# Fitting a minibinder to the helical face of a DUF2383 protein

The surface our binder covers is a stretch of helices on a DUF2383 domain-containing protein from Dyadobacter, with greasy side chains in the middle and charged ones around the edges. The binder has 83 residues and meets this surface mainly through its first and third helices.

Target sequence: MDNLPTFVTSIVRLWNVNQHREDLYKQAMALDNVGSLRKICSHGFISSLLFKKELQWVYDGIKCALSDGEIGSILGKKTEQNDASFFSAQDKLSIARILREQERRTIKLYKATLNAMNLSYDENQILTDHLEKLKDLDFNINRELINSYENFQPFQNPIA

Starting binder: MRRRRRSQWGYDEEEFDRFFRAIDEFFDLEEEFESSSSSSSSSSSSSLISAIREFLKERLLEMFQSGLFDEDEYEFLLKALLK

This is the structural model for those sequences.
Amino acid sequence: MDNLPTFVTSIVRLWNVNQHREDLYKQAMALDNVGSLRKICSHGFISSLLFKKELQWVYDGIKCALSDGEIGSILGKKTEQNDASFFSAQDKLSIARILREQERRTIKLYKATLNAMNLSYDENQILTDHLEKLKDLDFNINRELINSYENFQPFQNPIA
Amino acid sequence: MRRRRRSQWGYDEEEFDRFFRAIDEFFDLEEEFESSSSSSSSSSSSSLISAIREFLKERLLEMFQSGLFDEDEYEFLLKALLK
């Protein structure tokens, strides 16, 4: 109650970070050279859409306690722009690194929100479920990175 | 103790789990079909892939009609996910 504007700001930040996830996974799915990453990217893209809807539901439950001016100040302009990193990244490993970095940033934000906010049971459960899926995605992207690194090394140099 | 958080949108956690599992199966079968295409005429695998693709198209349409995805999101998923 006393922290309502801070809580709404945190929910909007989570919504915006999922918009960034959506943009990156959408770009990655459109590339021809992602191979086995396409499955991971489909999970990433679809989860970003679902997470935005769940965060919208949380926001709708609390926004009626704020004035239109307060809502306008918190929402600002949405960001559709992401880094142009995929224009310079031409291989699967570079794409996977960019996606992983985004997911690690997202995980940090979810953890910070869960630790700092006094959430209802349902709100806590929603964010916790999001965090679990994000951790699964981070793990799967990292596994792709590790597998590619191990396959790349064995035949070039016998020196450690 | 699990709650149906999404019943007002016409879906719940079990529906999402089924949808993601179907996506995984689709990609796994597609990968198997590509790796085995040089060895035999596996028309059964191609029919199974087509059946799963149609199931996913039906689920996407239902999700769009329930308001989970907007039109642009739905069309992108049809093109990029299911080709």

Every structure here is computed, and every binding outcome is inferred from those models, with nothing measured. Each design is compared with the current lead, initially the starting binder.

## F16V

Q: Would I regret ordering F16V, binding-wise?

A: Not really; predicted binding is about unchanged. Phe16, in the binder's first helix, rests against target Leu50. The smaller valine only grazes it, so that contact seems dispensable.

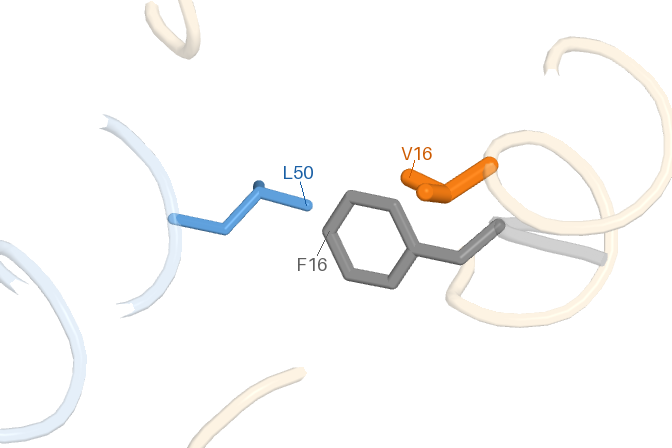
F16V beside target Leu50, with the old side chain gray, the new one orange and target residues blue. In every panel, a dashed line is a polar contact in that particular model; only those that persist from model to model count as bonds in the text.

## A80E

Q: Does the model favor or disfavor A80E?

A: It favors it. Ala80, in the binder's third helix, touches target Met29. Glutamate lies against target Ala30 instead and keeps the backbone hydrogen bond to target Arg38. Its longer reach may suit this edge, though no new salt bridge appears. The current lead now carries A80E.

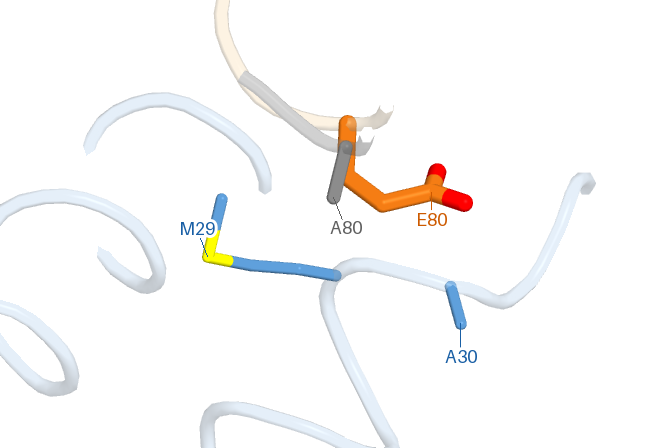
A80E with target Met29 and Ala30.

## W9R

Q: Assume W9R is introduced. Is binding predicted to drop?

A: Yes, it is. Trp9, in the binder's first helix, leans on target Lys53 in the current lead. Arginine forms salt bridges with target Glu54 and Asp129 instead, which apparently do not make up for the ring's packing in this design.

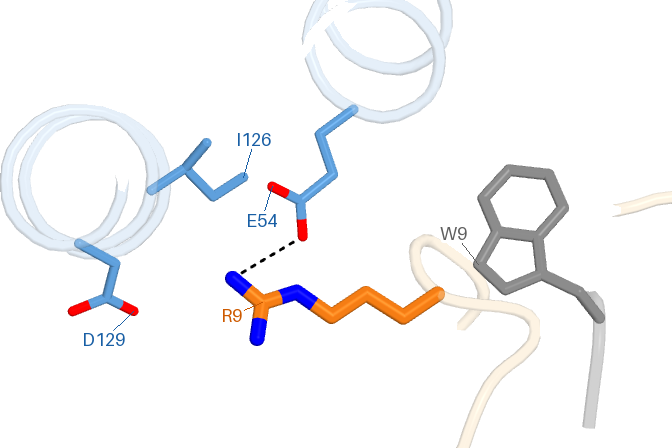
W9R with target Glu54, Ile126 and Asp129, the old binder overlaid on the new pose.

## F16S

Q: Up, down or flat: where does F16S send predicted binding?

A: Down. Serine scarcely reaches target Leu50, and binder Asp24 stops packing against target Lys39. Valine gives up the same Leu50 contact without penalty, so that loss alone cannot explain this.

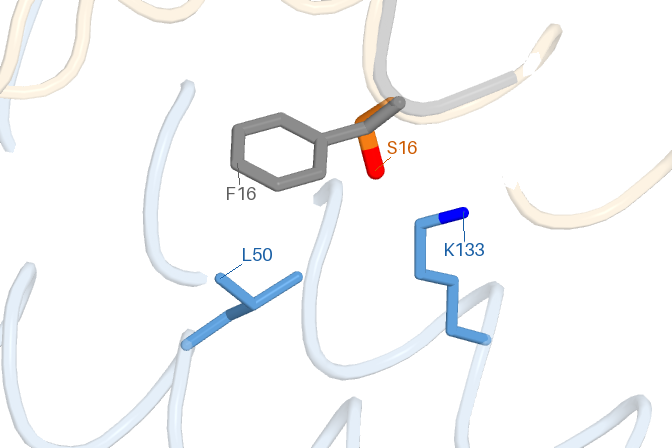
F16S with target Leu50 and Lys133.

## L77I

Q: Is L77I an order I'd regret?

A: Probably; predicted binding gets much worse. Leu77, in the binder's third helix, nestles against target Phe45 and Ile46, while isoleucine holds only Phe45. Binder Leu81 gains target Met29 and Ser42, but binder Glu80 loses target Ala30. Isoleucine is just as greasy as leucine, so shape is the likely problem.

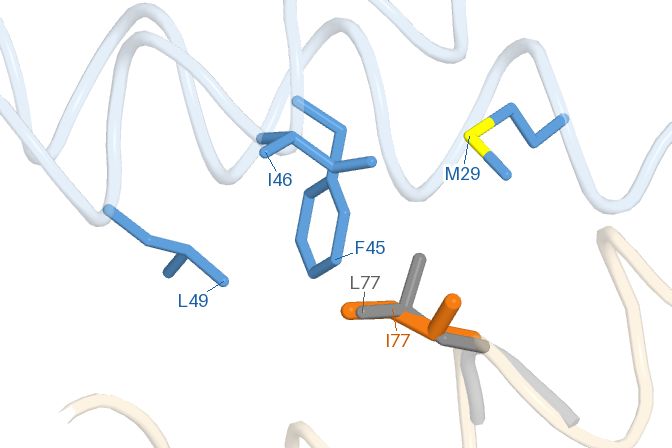
L77I with target Met29, Phe45, Ile46 and Leu49.

## K83W

Q: Is K83W predicted to favor binding or disfavor it?

A: To disfavor it, strongly. The binder's terminal Lys83 lies against target Arg38 despite their like charges. Tryptophan removes that repulsion but makes little contact. The lost packing may matter, though it hardly explains so large a drop.

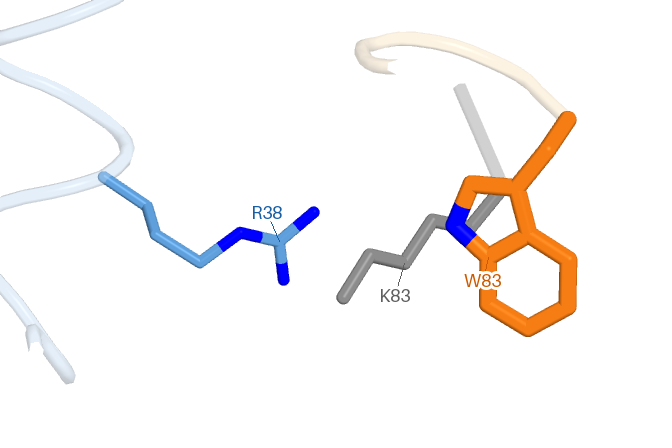
K83W beside target Arg38.

## F16D

Q: Suppose we make F16D. Should we expect binding to fall?

A: No, it is predicted to stay about level. Aspartate all but loses target Leu50, as valine and serine do. The contacts don't reveal why this charged residue is tolerated when serine is not.

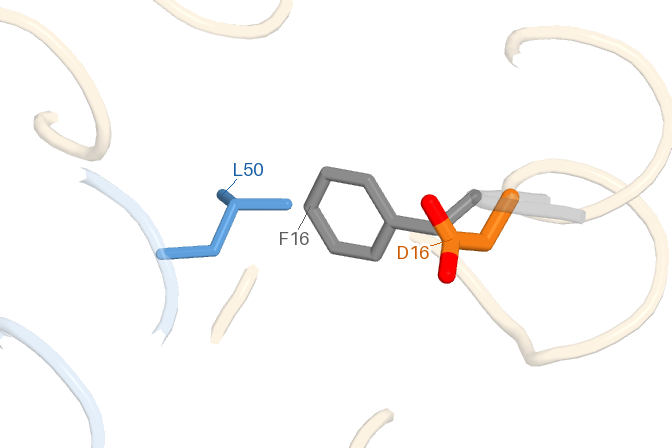
F16D beside target Leu50.

## F16M

Q: Up, down or flat: what is the prediction for F16M?

A: Flat. Flexible, hydrophobic methionine preserves the packing on target Leu50, yet fares like valine and aspartate. That contact does not seem to decide the outcome, and the current lead keeps Phe16.

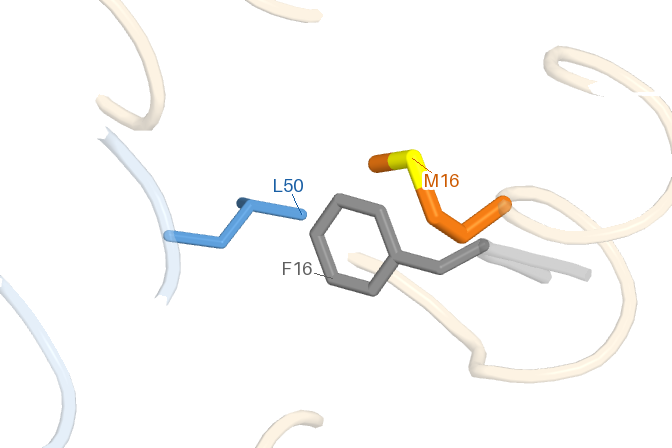
F16M beside target Leu50.

## F27Y

Q: Would I be sorry to have ordered F27Y?

A: Not really; modelled binding is about the same. Phe27, in the binder's first helix, lies along target Arg38 and Lys39, whose long stems offer a ring somewhere to rest. Tyrosine keeps both and hydrogen-bonds to target Ser42. Binder Leu81 also gains target Met29, and binder Lys83 pairs with target Asp32. The extra contacts bring no clear benefit, so Phe27 stays.

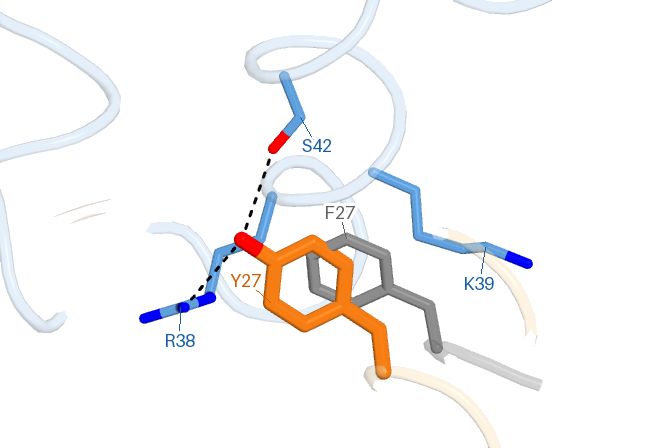
F27Y with target Arg38, Lys39 and Ser42.

## L77V

Q: Does L77V favor or disfavor binding in the model?

A: It disfavors it heavily. Valine still touches target Phe45 and Ile46, so the contacts don't explain the drop. Both valine and isoleucine branch right next to the backbone, which may suit this helix and its packing less well than leucine's shape.

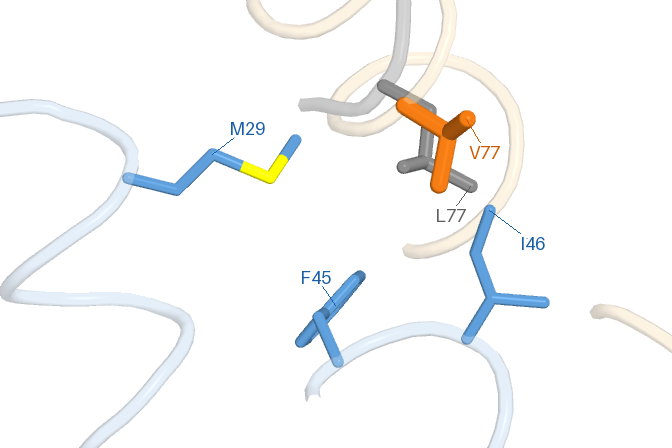
L77V with target Met29, Phe45 and Ile46.

## W9D

Q: Assume W9D goes in. Is binding predicted to weaken?

A: Yes. Aspartate gives up the tryptophan's contact with target Lys53 and finds no stable partner. The pose shifts, and binder Phe20 picks up target Ser47. A short acid is plausibly a poor replacement for a broad ring near the target's own acidic residues.

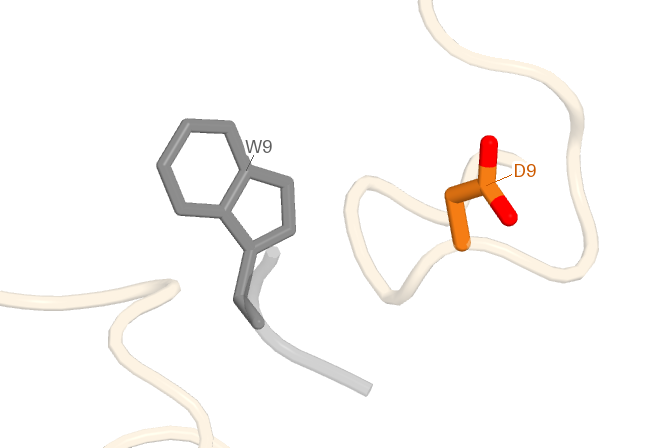
W9D, with the old binder overlaid on the new pose.

## G67W

Q: Up, down or flat: how does G67W move computed binding?

A: Down. Gly67 sits in a binder loop and only brushes target Lys53, as does tryptophan. The contacts offer no explanation, but the loop may need glycine's backbone freedom.

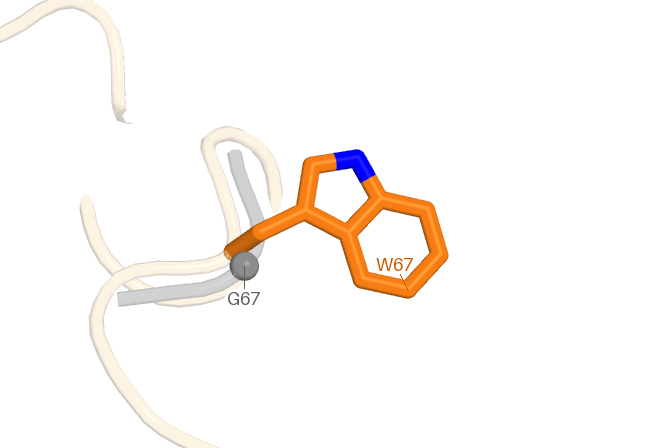
Close-up of G67W.

## I23T

Q: Would ordering I23T be cause for regret?

A: Probably; predicted binding is far worse. Ile23, in the binder's first helix, only skims target Ser42, His43 and Ile46, yet with threonine the model cannot place the binder reliably. Isoleucine may support the binder's own hydrophobic core in a way the smaller, polar threonine cannot.

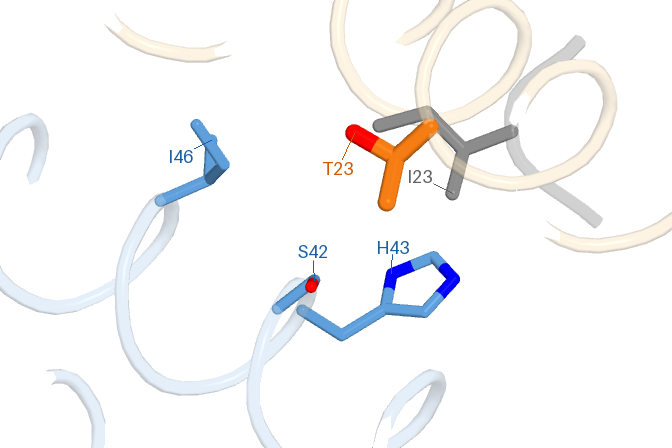
I23T with target Ser42, His43 and Ile46.

## L81V

Q: Do the predictions favor or disfavor L81V?

A: They disfavor it by a wide margin. Leu81, in the binder's third helix, makes a backbone hydrogen bond to target Arg38, while valine keeps no lasting contact. Binder Asp24 and Glu80 lose their packing on target Lys39 and Ala30, respectively, though binder Leu68 gains a backbone hydrogen bond to target Lys53. Valine's branching may unsettle this end of the helix.

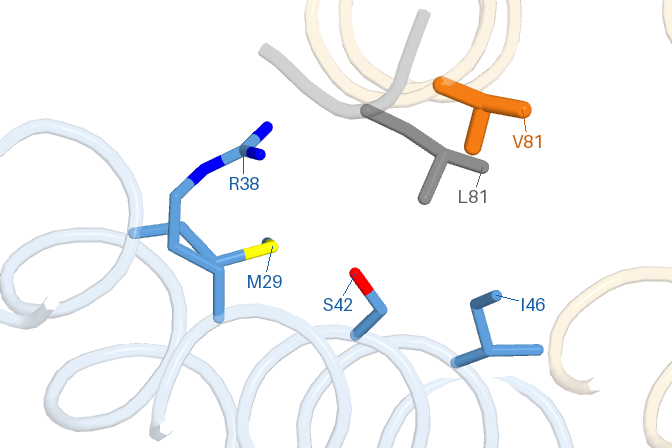
L81V with target Met29, Arg38, Ser42 and Ile46.

## E13R

Q: Say we introduce E13R. Is binding expected to drop?

A: No, it is predicted to rise. Glu13, in the binder's first helix, sits near the like charge of target Asp129. Arginine removes that repulsion, forms a salt bridge with target Glu54 and packs against target Leu50. Binder Trp9 trades target Lys53 for Trp57 and Ile126, and binder Phe16 gains target Ile46. A long, positive side chain seems well matched to this spot, where acidic and greasy residues meet. E13R joins A80E in the current lead.

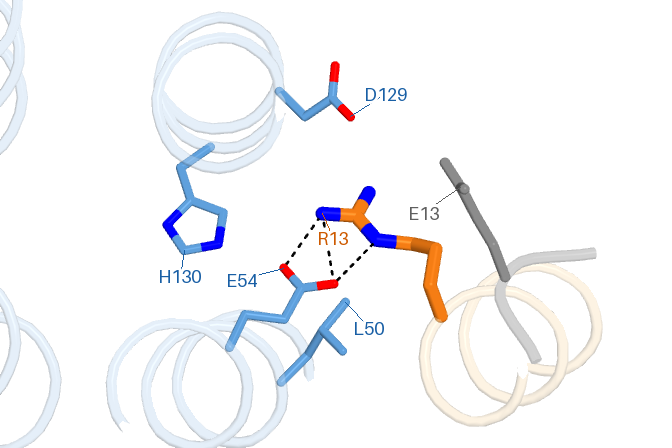
E13R with target Leu50, Glu54, Asp129 and His130, the old binder overlaid on the new pose.

## W9R alongside E13R

Q: Up, down or flat: what is predicted for W9R now?

A: Flat. Binder Trp9 now hydrogen-bonds to target Glu54 and packs against it, Trp57 and Ile126. Arginine holds none of these steadily, so the contacts don't explain the tie. Perhaps binder Arg13 anchors this region well enough to make the ring less important. Trp9 stays.

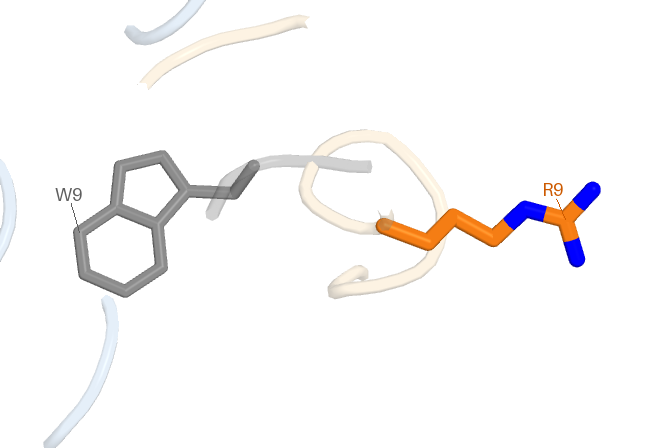
W9R in the E13R background, the old binder overlaid on the new pose.

## F19Y

Q: Is F19Y something I'd regret ordering?

A: Probably; computed binding falls sharply. Phe19, in the binder's first helix, presses on target Ile46, which tyrosine hardly reaches. Binder Trp9 loses its packing on target Glu54 and Ile126, and binder Arg13 loses target Leu50, although binder Lys83 pairs with target Asp32. The added hydroxyl likely fits poorly in this greasy spot.

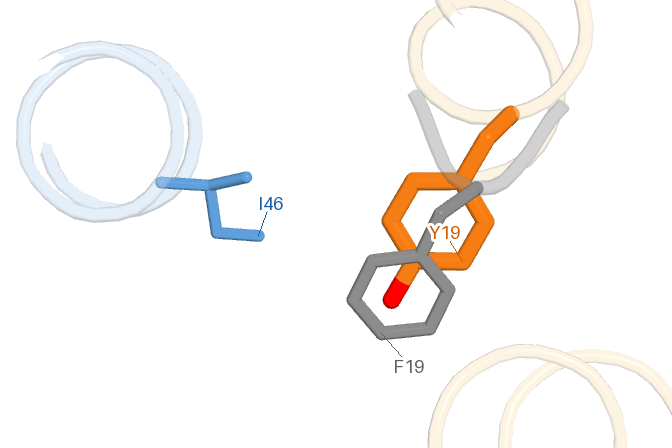
F19Y beside target Ile46.

## F27W

Q: Is F27W favored or disfavored in the predictions?

A: Strongly disfavored. Tryptophan still lies along target Arg38 and Lys39, and binder Leu81 gains target Met29. Farther along, however, binder Arg13 loses target Leu50, and binder Phe16 loses target Ile46 and Lys53. Since tyrosine is tolerated, the bulkier double ring may be nudging the helix out of place.

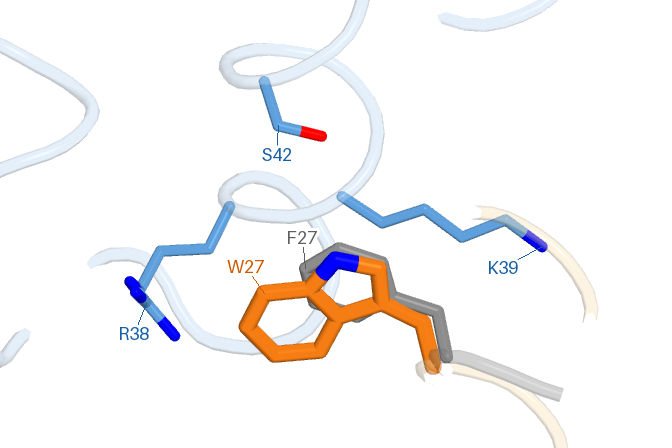
F27W with target Arg38, Lys39 and Ser42.

## What this target wants

The best design carries A80E and E13R. Its predicted binding is far better than the starting binder's, and its interface is modelled with confidence.

Final binder: MRRRRRSQWGYDREEFDRFFRAIDEFFDLEEEFESSSSSSSSSSSSSLISAIREFLKERLLEMFQSGLFDEDEYEFLLKELLK

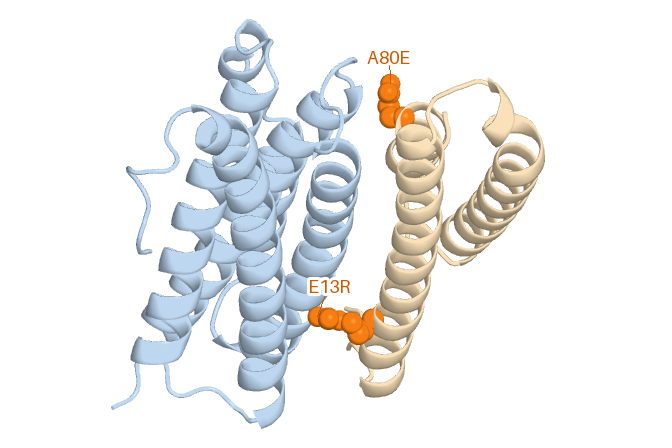
The whole final complex, with the target pale blue, the binder pale orange and the changed side chains as orange spheres.

The predictions favor a closely fitted hydrophobic center, with binder Phe19 and Leu77 against target Ile46, and Leu77 also on target Phe45. Binder Phe20, Phe69 and Phe76 extend that patch, though they go untested here.

Around it, they favor arginine at binder position 13, facing target Glu54, and glutamate at 80, against target Ala30. Binder position 27 takes phenylalanine or tyrosine, while the untested binder Asp24, Asp28 and Glu30 pair with target Lys39 and Arg38. Tryptophan is the safest choice at binder position 9, and 16 accepts several side chains, though not serine.

In the binder, the predictions argue for keeping both Leu77 and Leu81, and against threonine at 23, tyrosine at 19 and tryptophan at 27, 67 or 83.